# A nanobody against the helices and tail of a transcriptional regulator

A leucine sits at the very end of this target's sequence, on a short tail beside a largely hydrophobic patch of helices. The target is a transcriptional regulator from Micrococcales, possibly just one domain of it, and the binder is a nanobody. Every structure and every change in binding here is computed, not measured.

Target: MSAELDPVIHSPVRLRLLGLLTSVDSLEFGLARDELGVSDSTLSQASAALEQAGYVKPTKRRVGRSTRAWLAITDDGLLALRAYVAAIHEITGL

Starting nanobody: QVQLQESGGGLVQAGGSLRLSCAASGRLDSNYIVGWFRQAPGKEREFVAAISWGDDRTNYADSVKGRFTISRDNAKNTVYLQMNSLKPEDTAVYYCAAIELGPGPVVYIYWGQGTQVTVSS

Predicted starting complex, target first:
């Protein structure tokens, strides 16, 4: 298989998270968790893997009186996601 | 959301045949590619065959061309993989996947639970 799927992206949760983040500037962690239908620990592990690869950046923001974690796709993440989609088309031939 | 249920795996002798089924719940339309991947012990999951839901275009991995045939039944919302002339190297867990092509660089992949195919020599 000459086209390779980025192993950091090739995960159900991580792929869905990246796709979700392409439509917004950033997204609050709890909202991302709820949209993906996963646990806090599952989302935390997925976001950490994507952050380590440079595809997602976490930030802290004040929401009212509390500080909440937010997630955003980086430019590198968007490029990697585009490459992943291209690889899917190449692999399936469709 | 699409949920997938594979069936039809089992133990078969080399040279034999087996047919896998993948029943989808949820709506499939022309934005979907549905297909099969497999994963042998100690190996990465690899592409086997896929069919475009809207127009029945198909593609196959080189290792299975001429031996495997993918097809679908729209009325049953089901995809089939007919596997002929099976070899021991075809031994793997076979996963059904539905690939939803979204706008821009967006794709979603829904996986079934997998079904074991074991080909004995």
């Amino acid at each position: 298989m000459s086209a390779e799927l980025d192993p950091v992206i090739h995960s159900p949760v991580r792929l869905r998270l990246l796709g979700l983040l392409t439509s917004v500037d950033s997204l609050e962690f709890g909202l991302a968790r709820d949209e993906l239908g996963v646990s806090d620990s599952t989302l935390s592990q997925a976001s950490a893997a994507l952050e380590q690869a440079g595809y997602v950046k976490p930030t802290k923001r004040r929401v009212g009186r509390s500080t909440r974690a937010w997630l955003a796709i980086t430019d590198d993440g968007l490029l990697a996601l585009r490459a992943y989609v291209a690889a899917i088309h190449e692999i399936t031939g469709l | 959301q699409v949920q997938l249920q594979e069936s039809g795996g089992g133990l078969v002798q080399a040279g034999g045949s087996l047919r896998l089924s993948c029943a989808a719940s949820g709506r499939l339309d022309s934005n979907y590619i549905v297909g099969w991947f497999r994963q042998a012990p100690g190996k990465e999951r690899e592409f086997v065959a896929a069919i475009s839901w809207g127009d029945d275009r198909t593609n196959y991995a080189d290792s299975v061309k001429g031996r495997f045939t993918i097809s679908r039944d729209n009325a049953k919302n089901t995809v089939y993989l007919q596997m002929n002339s099976l070899k021991p190297e075809d031994t793997a867990v076979y996963y059904c996947a539905a690939i939803e092509l979204g706008p821009g660089p967006v794709v979603y992949i829904y996986w079934g639970q997998g079904t074991q195919v074991t080909v004995s020599s």

Numbering runs sequentially along each chain, without any antibody numbering scheme. In the starting model, the nanobody's CDR1, CDR2 and framework gather around the target's I91, T92, G93 and terminal L94. CDR3 lies across helical residues including the target's L15, R16, Y84 and I88.

A script picks the substitutions, all in the nanobody. Each variant is built on the current lead, compared with it, and carried forward only if predicted to bind better.

## CDR3 and the helical face

Which way does binding move with V106L?

Prediction: downward. In the starting design, V106 of CDR3 only grazes the target's G19 and T22. With leucine there, the model finds no reliable binding pose. The longer side chain may lack room, though such faint contacts say little about the cause.

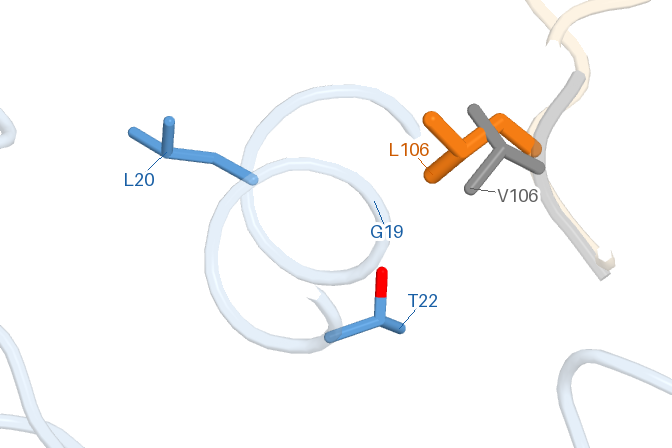
V106L beside the target's G19, L20 and T22, with the old side chain gray, the new one orange and target residues blue. Dashes in these pictures mark polar contacts in a single prediction; the discussion ignores those that don't recur across predictions.

With N31D/I109W, would the nanobody hold the target more firmly?

Prediction: yes, far more firmly, and this becomes the current lead. Position 31 in CDR1 makes no lasting contact before or after. In CDR3, I109 rests against the target's L15 and Y84, whereas W109 reaches L5, H10 and I88 and hydrogen-bonds to Y84. The binder's V107 also gains contact with the target's I88.

Tryptophan offers a broad ring for hydrophobic neighbors and an NH for hydrogen bonding. That makes it the likelier contributor, although the substitutions are not tested separately.

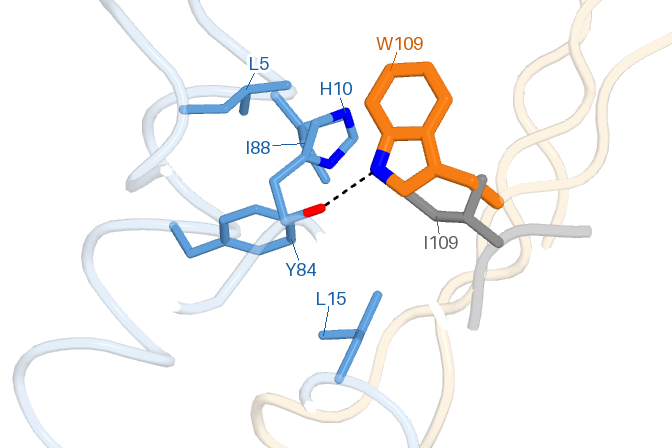
I109W among the target's L5, H10, L15, Y84 and I88.

## The tail and the neighboring helix

Is I33A/P105G positive, negative or neutral for affinity?

Prediction: strongly negative, with no dependable pose. In the lead, I33 of CDR1 lies against the target's T92 and L94, and P105 of CDR3 against its L81 and R82. Both substitutions remove nonpolar surface, and glycine also makes a loop more flexible. Either could be responsible.

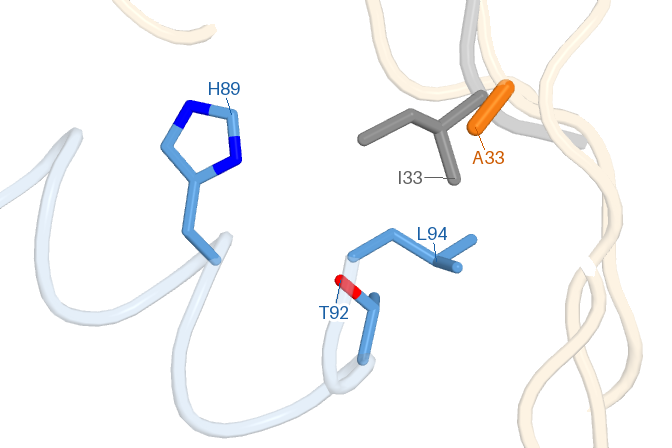
I33A, overlaid on the earlier design's pose, near the target's H89, T92 and L94.

Does R57F leave the nanobody a worse binder than the current lead?

Prediction: yes, far worse. R57 in CDR2 leans on the target's L94 and hydrogen-bonds to its backbone, while the phenylalanine variant cannot be placed with confidence. An aromatic ring might seem a natural partner for leucine, but it cannot donate that hydrogen bond, which probably matters here.

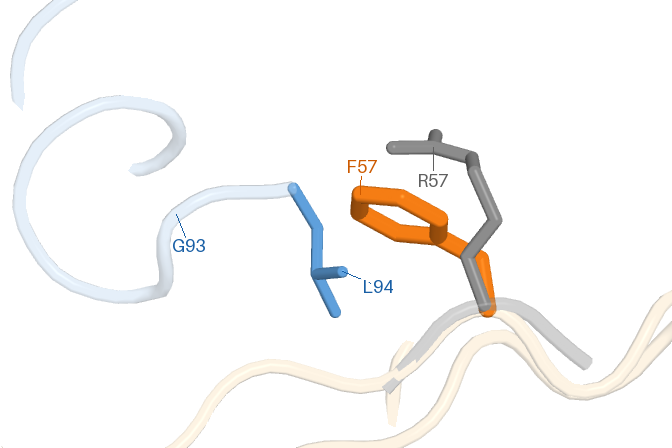
R57F, overlaid on the earlier design's pose, beside the target's G93 and L94.

## Along the CDR3 loop

Is the V107L/W109L version a better binder than the current lead?

Prediction: no, it is poorer. V107 touches the target's L15, Y84, V85 and I88, but L107 keeps only V85 and I88. L109 merely brushes the target's H10, P12, L15 and Y84, without tryptophan's hydrogen bond. The binder's I33 also loses the target's T92. Both positions remain hydrophobic, which suggests that shape and hydrogen bonding count too.

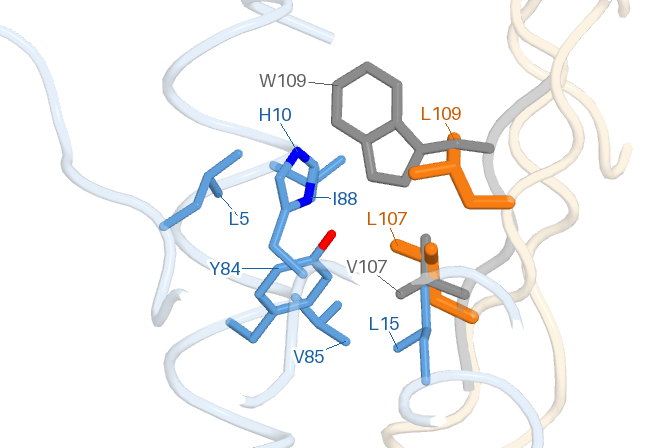
V107L/W109L with the target's L5, H10, L15, Y84, V85 and I88.

Where does P105V/Y108Q take binding?

Prediction: upward, making this the current lead. Valine at 105 keeps the target's L81 and trades R82 for T22. Y108 lies against the target's R16, while Q108 has no consistent contact in this model. Contact with the target's I88 passes from the binder's V107 to L101. Removing proline may let the loop settle differently, but the contacts do not show which substitution helps.

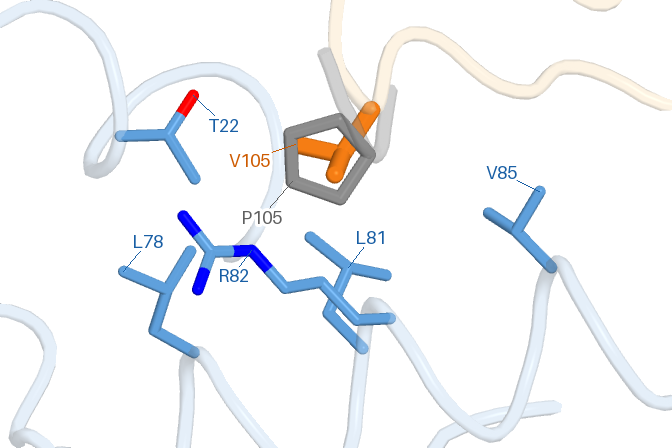
P105V near the target's T22, L78, L81, R82 and V85.

Would V105N give the nanobody a firmer hold?

Prediction: yes, and it takes over as the current lead. Asparagine gives up valine's contact with the target's L81, stays against T22 and adds a hydrogen bond to it. A small amide appears to suit this polar spot beside the hydrophobic patch.

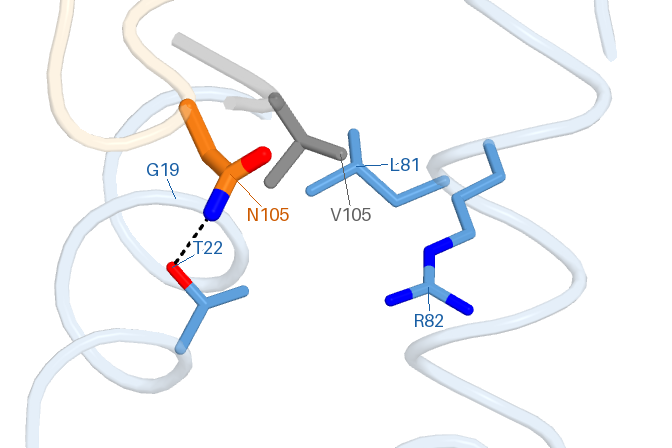
V105N with the target's G19, T22, L81 and R82.

How does P103V/W109A rate for affinity?

Prediction: strongly negative, and no convincing pose emerges. P103 in CDR3 has no regular target contact, though it may shape the loop. Alanine at 109 cannot replace the ring that spans the target's L5, H10 and I88 and bonds to Y84. That is the more obvious explanation, but the proline change could contribute.

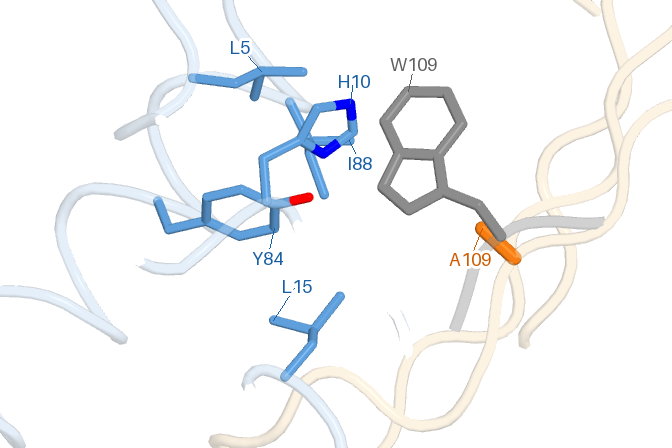
W109A, overlaid on the earlier design's pose, among the target's L5, H10, L15, Y84 and I88.

## The hydrophobic patch and its rim

Is the nanobody a worse binder after I51V/I99E?

Prediction: yes, much worse, with no trustworthy pose. I51 in CDR2 only skims the target's L94, while I99 in CDR3 sits against the target's I88. Glutamate would bring a charge to that nonpolar contact, a plausible cost that cannot be separated from the effect of I51V.

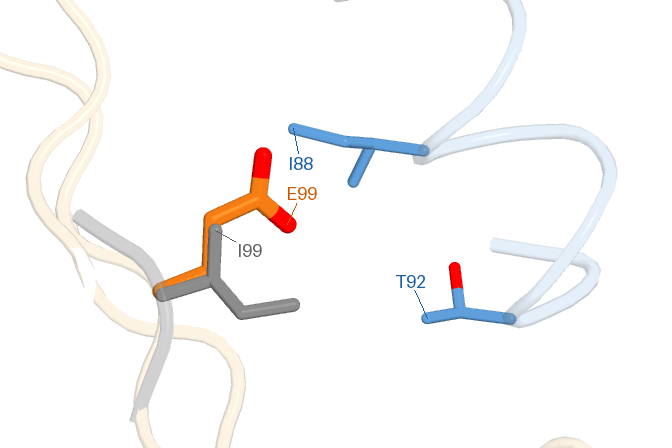
I99E, overlaid on the earlier design's pose, near the target's I88 and T92.

Does the Q108Y version outperform the current lead?

Prediction: no, it binds less well. In the current lead Q108 does touch the target's R16, and tyrosine does too. The difference appears along the loop, where the binder's N105 loses its hydrogen bond to the target's T22 and picks up L81. The bulkier ring may shift CDR3 enough to disturb that bond.

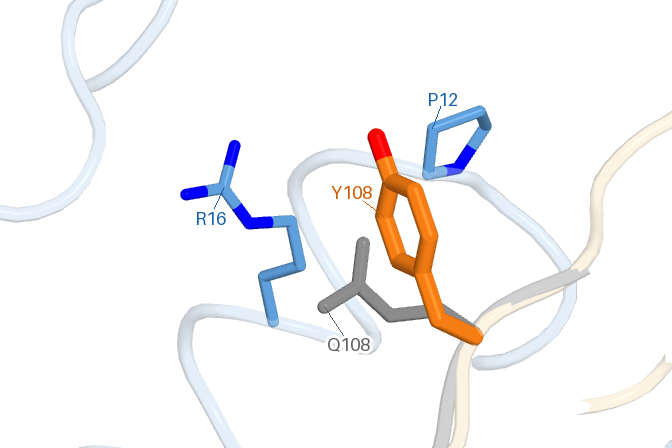
Q108Y beside the target's P12 and R16.

In which direction does N105T move binding?

Prediction: downward. Threonine still hydrogen-bonds to the target's T22, but its packing shifts from T22 to L81. The bond alone therefore seems insufficient. Asparagine may do better because it both bonds to T22 and nestles against it.

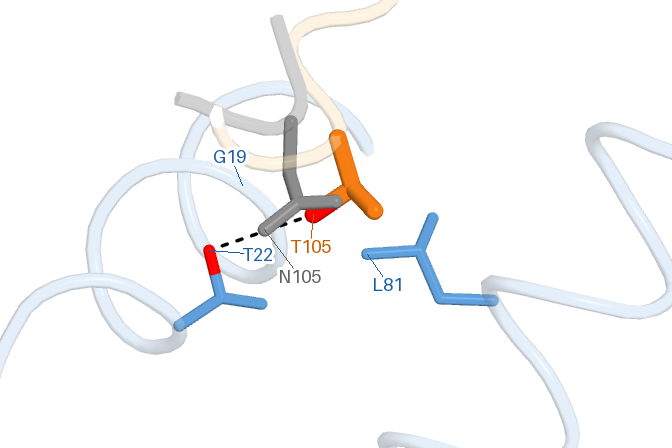
N105T with the target's G19, T22 and L81.

Would the nanobody grip more tightly with N105L/V107L?

Prediction: no, far less tightly. L105 touches the target's T22, L81 and R82 but cannot make asparagine's hydrogen bond. L107 meets the target's L15 and Y84, just as valine does. Elsewhere, the binder's I33 loses the target's T92, and its L101 loses I88. The added bulk may unsettle the wider fit.

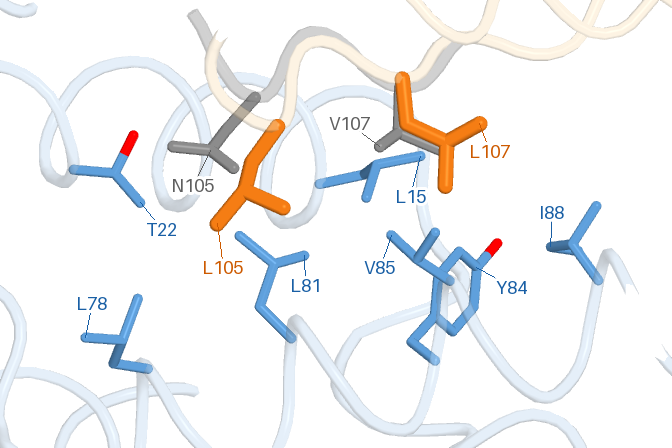
N105L/V107L among the target's L15, T22, L78, L81, Y84, V85 and I88.

## CDR2 at the tail, CDR3 on the helices

Is S52A/R57N positive, negative or neutral for affinity?

Prediction: heavily negative, and the model settles on no clear pose. Both positions are in CDR2, where S52 lightly touches the target's L94 and R57 bonds to its backbone. Asparagine can donate hydrogen bonds but may be too short to reach. Losing the serine hydroxyl could also matter.

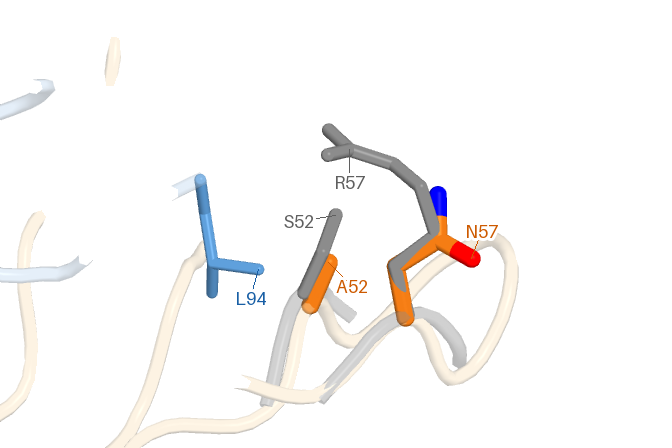
S52A/R57N, overlaid on the earlier design's pose, beside the target's L94.

Does N105P/W109I make a worse binder than the current lead?

Prediction: yes, by a wide margin. Both positions return to their starting residues and contacts: P105 meets the target's L81 and R82, and I109 its L15 and Y84. The hydrogen bonds to T22 and Y84 disappear, and the binder's L101 moves from the target's I88 to H89. D31 and Q108 are still present, so they evidently cannot compensate.

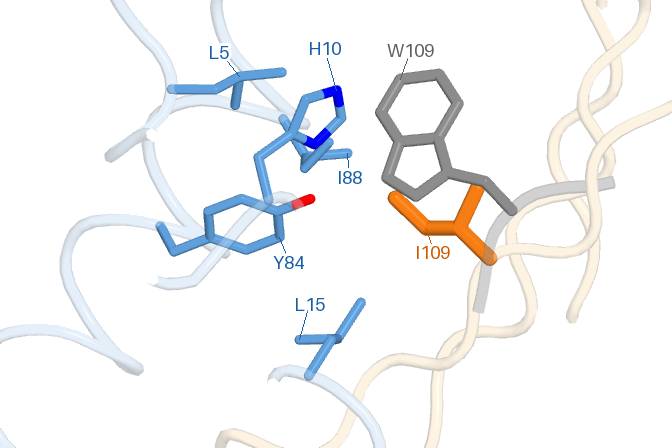
W109I with the target's L5, H10, L15, Y84 and I88.

Is the I99S/Q108L version the better binder?

Prediction: no, it is much poorer and has no reliable pose. Serine removes most of the nonpolar side chain facing the target's I88, while leucine replaces a polar neighbor of the target's R16. Either could hurt, though the result echoes the earlier polar substitution at 99.

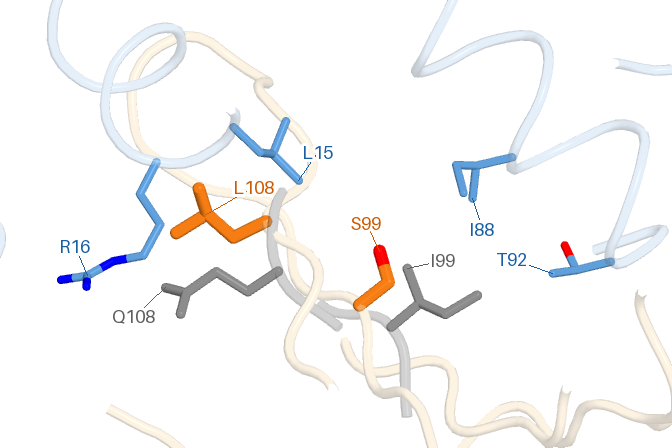
I99S/Q108L near the target's L15, R16, I88 and T92.

Which way does binding go with R57K/N59S?

Prediction: sharply downward, with the pose left uncertain. In the lead, N59 of CDR2 lies along the target's T92, G93 and L94 and bonds to the backbone of T92, complementing R57's bond to L94. Serine has less reach, and lysine lacks arginine's flat, branched tip, so both backbone bonds may be at risk.

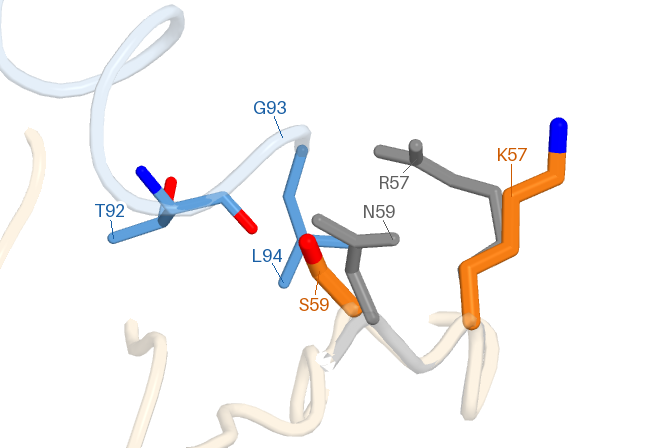
R57K/N59S, overlaid on the earlier design's pose, with the target's T92, G93 and L94.

With R57K/V107Y, would the nanobody hold on more firmly?

Prediction: no, less firmly. K57 only grazes the target's L94 and makes no backbone bond, so positive charge alone does not seem to reproduce arginine's contact. Y107 keeps the target's L15 but trades Y84 for L81 and V85, and the binder's N105 gains the target's G19. Either substitution could account for the decline.

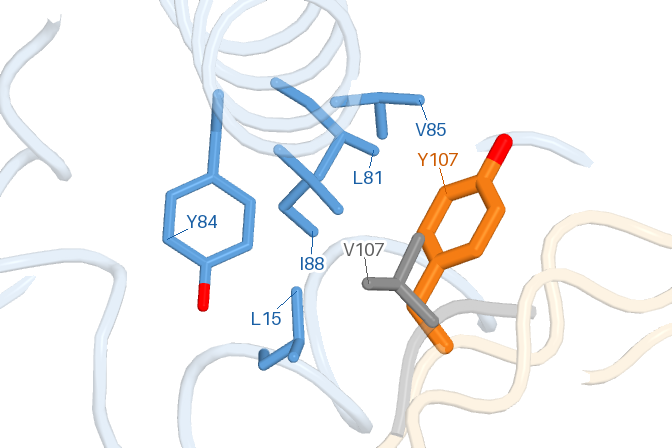
V107Y among the target's L15, L81, Y84, V85 and I88.

How does S52L/Q108Y rate for affinity?

Prediction: strongly negative. Leucine at 52 makes only glancing contact with the target's L94, as serine does, and Y108 stays against the target's R16. The binder's N105 again swaps its T22 hydrogen bond for contact with L81, although the backbone of the binder's G104 now bonds to T22.

The binder's R57 also stops nestling against the target's L94, and its L101 loses I88. The predicted drop exceeds that for Q108Y alone, suggesting that leucine crowds CDR2.

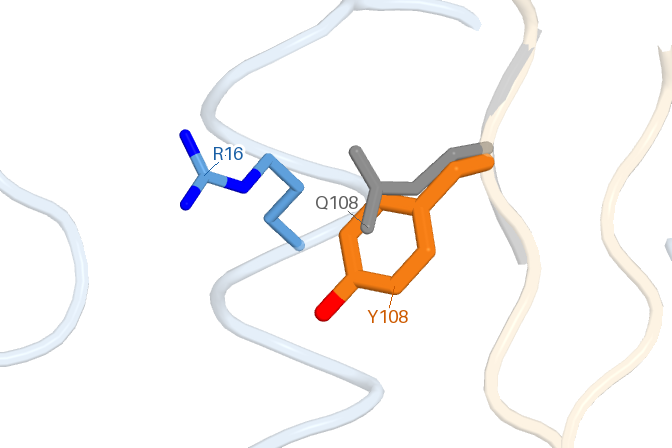
Q108Y beside the target's R16.

## The whole interface

The best design overall is the lead established by V105N. It differs from the start by N31D/P105N/Y108Q/I109W, has a confidently modelled interface and is predicted to bind far better.

Final nanobody: QVQLQESGGGLVQAGGSLRLSCAASGRLDSDYIVGWFRQAPGKEREFVAAISWGDDRTNYADSVKGRFTISRDNAKNTVYLQMNSLKPEDTAVYYCAAIELGPGNVVQWYWGQGTQVTVSS

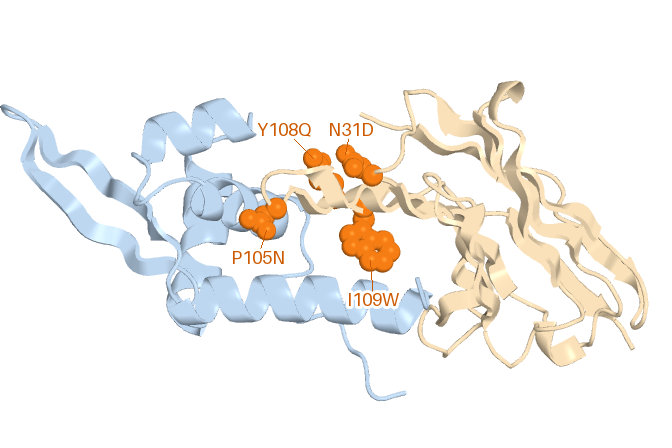
The whole final complex, with the target pale blue, the nanobody pale orange and side chains that differ from the start as orange spheres.

At the target's tail, the predictions favor side chains that can bond to the backbone: the binder's R57 to L94 and N59 to T92. The binder's I33, F47 and A50 supply nonpolar surface around the target's T92.

On the helical face, they favor tryptophan at binder position 109, spanning the target's L5, H10 and I88 and bonding to Y84. Beside it, a compact V107 meets the target's L15 and Y84, while hydrophobic I99 and L101 cover I88. At the rim, they favor amides: the binder's N105 against the target's T22, and Q108 beside R16.

The single substitutions argue against leucine at 106, phenylalanine at 57, tyrosine at 108 and threonine in place of N105. Evidence from paired substitutions is less direct, but it suggests avoiding smaller residues at 33, 57, 59 and 109, polar ones at 99, and extra bulk at 52 or 107. Overall, the predictions favor close-fitting hydrophobic side chains on the helices, with well-placed hydrogen bonds to the target's T22, Y84 and tail.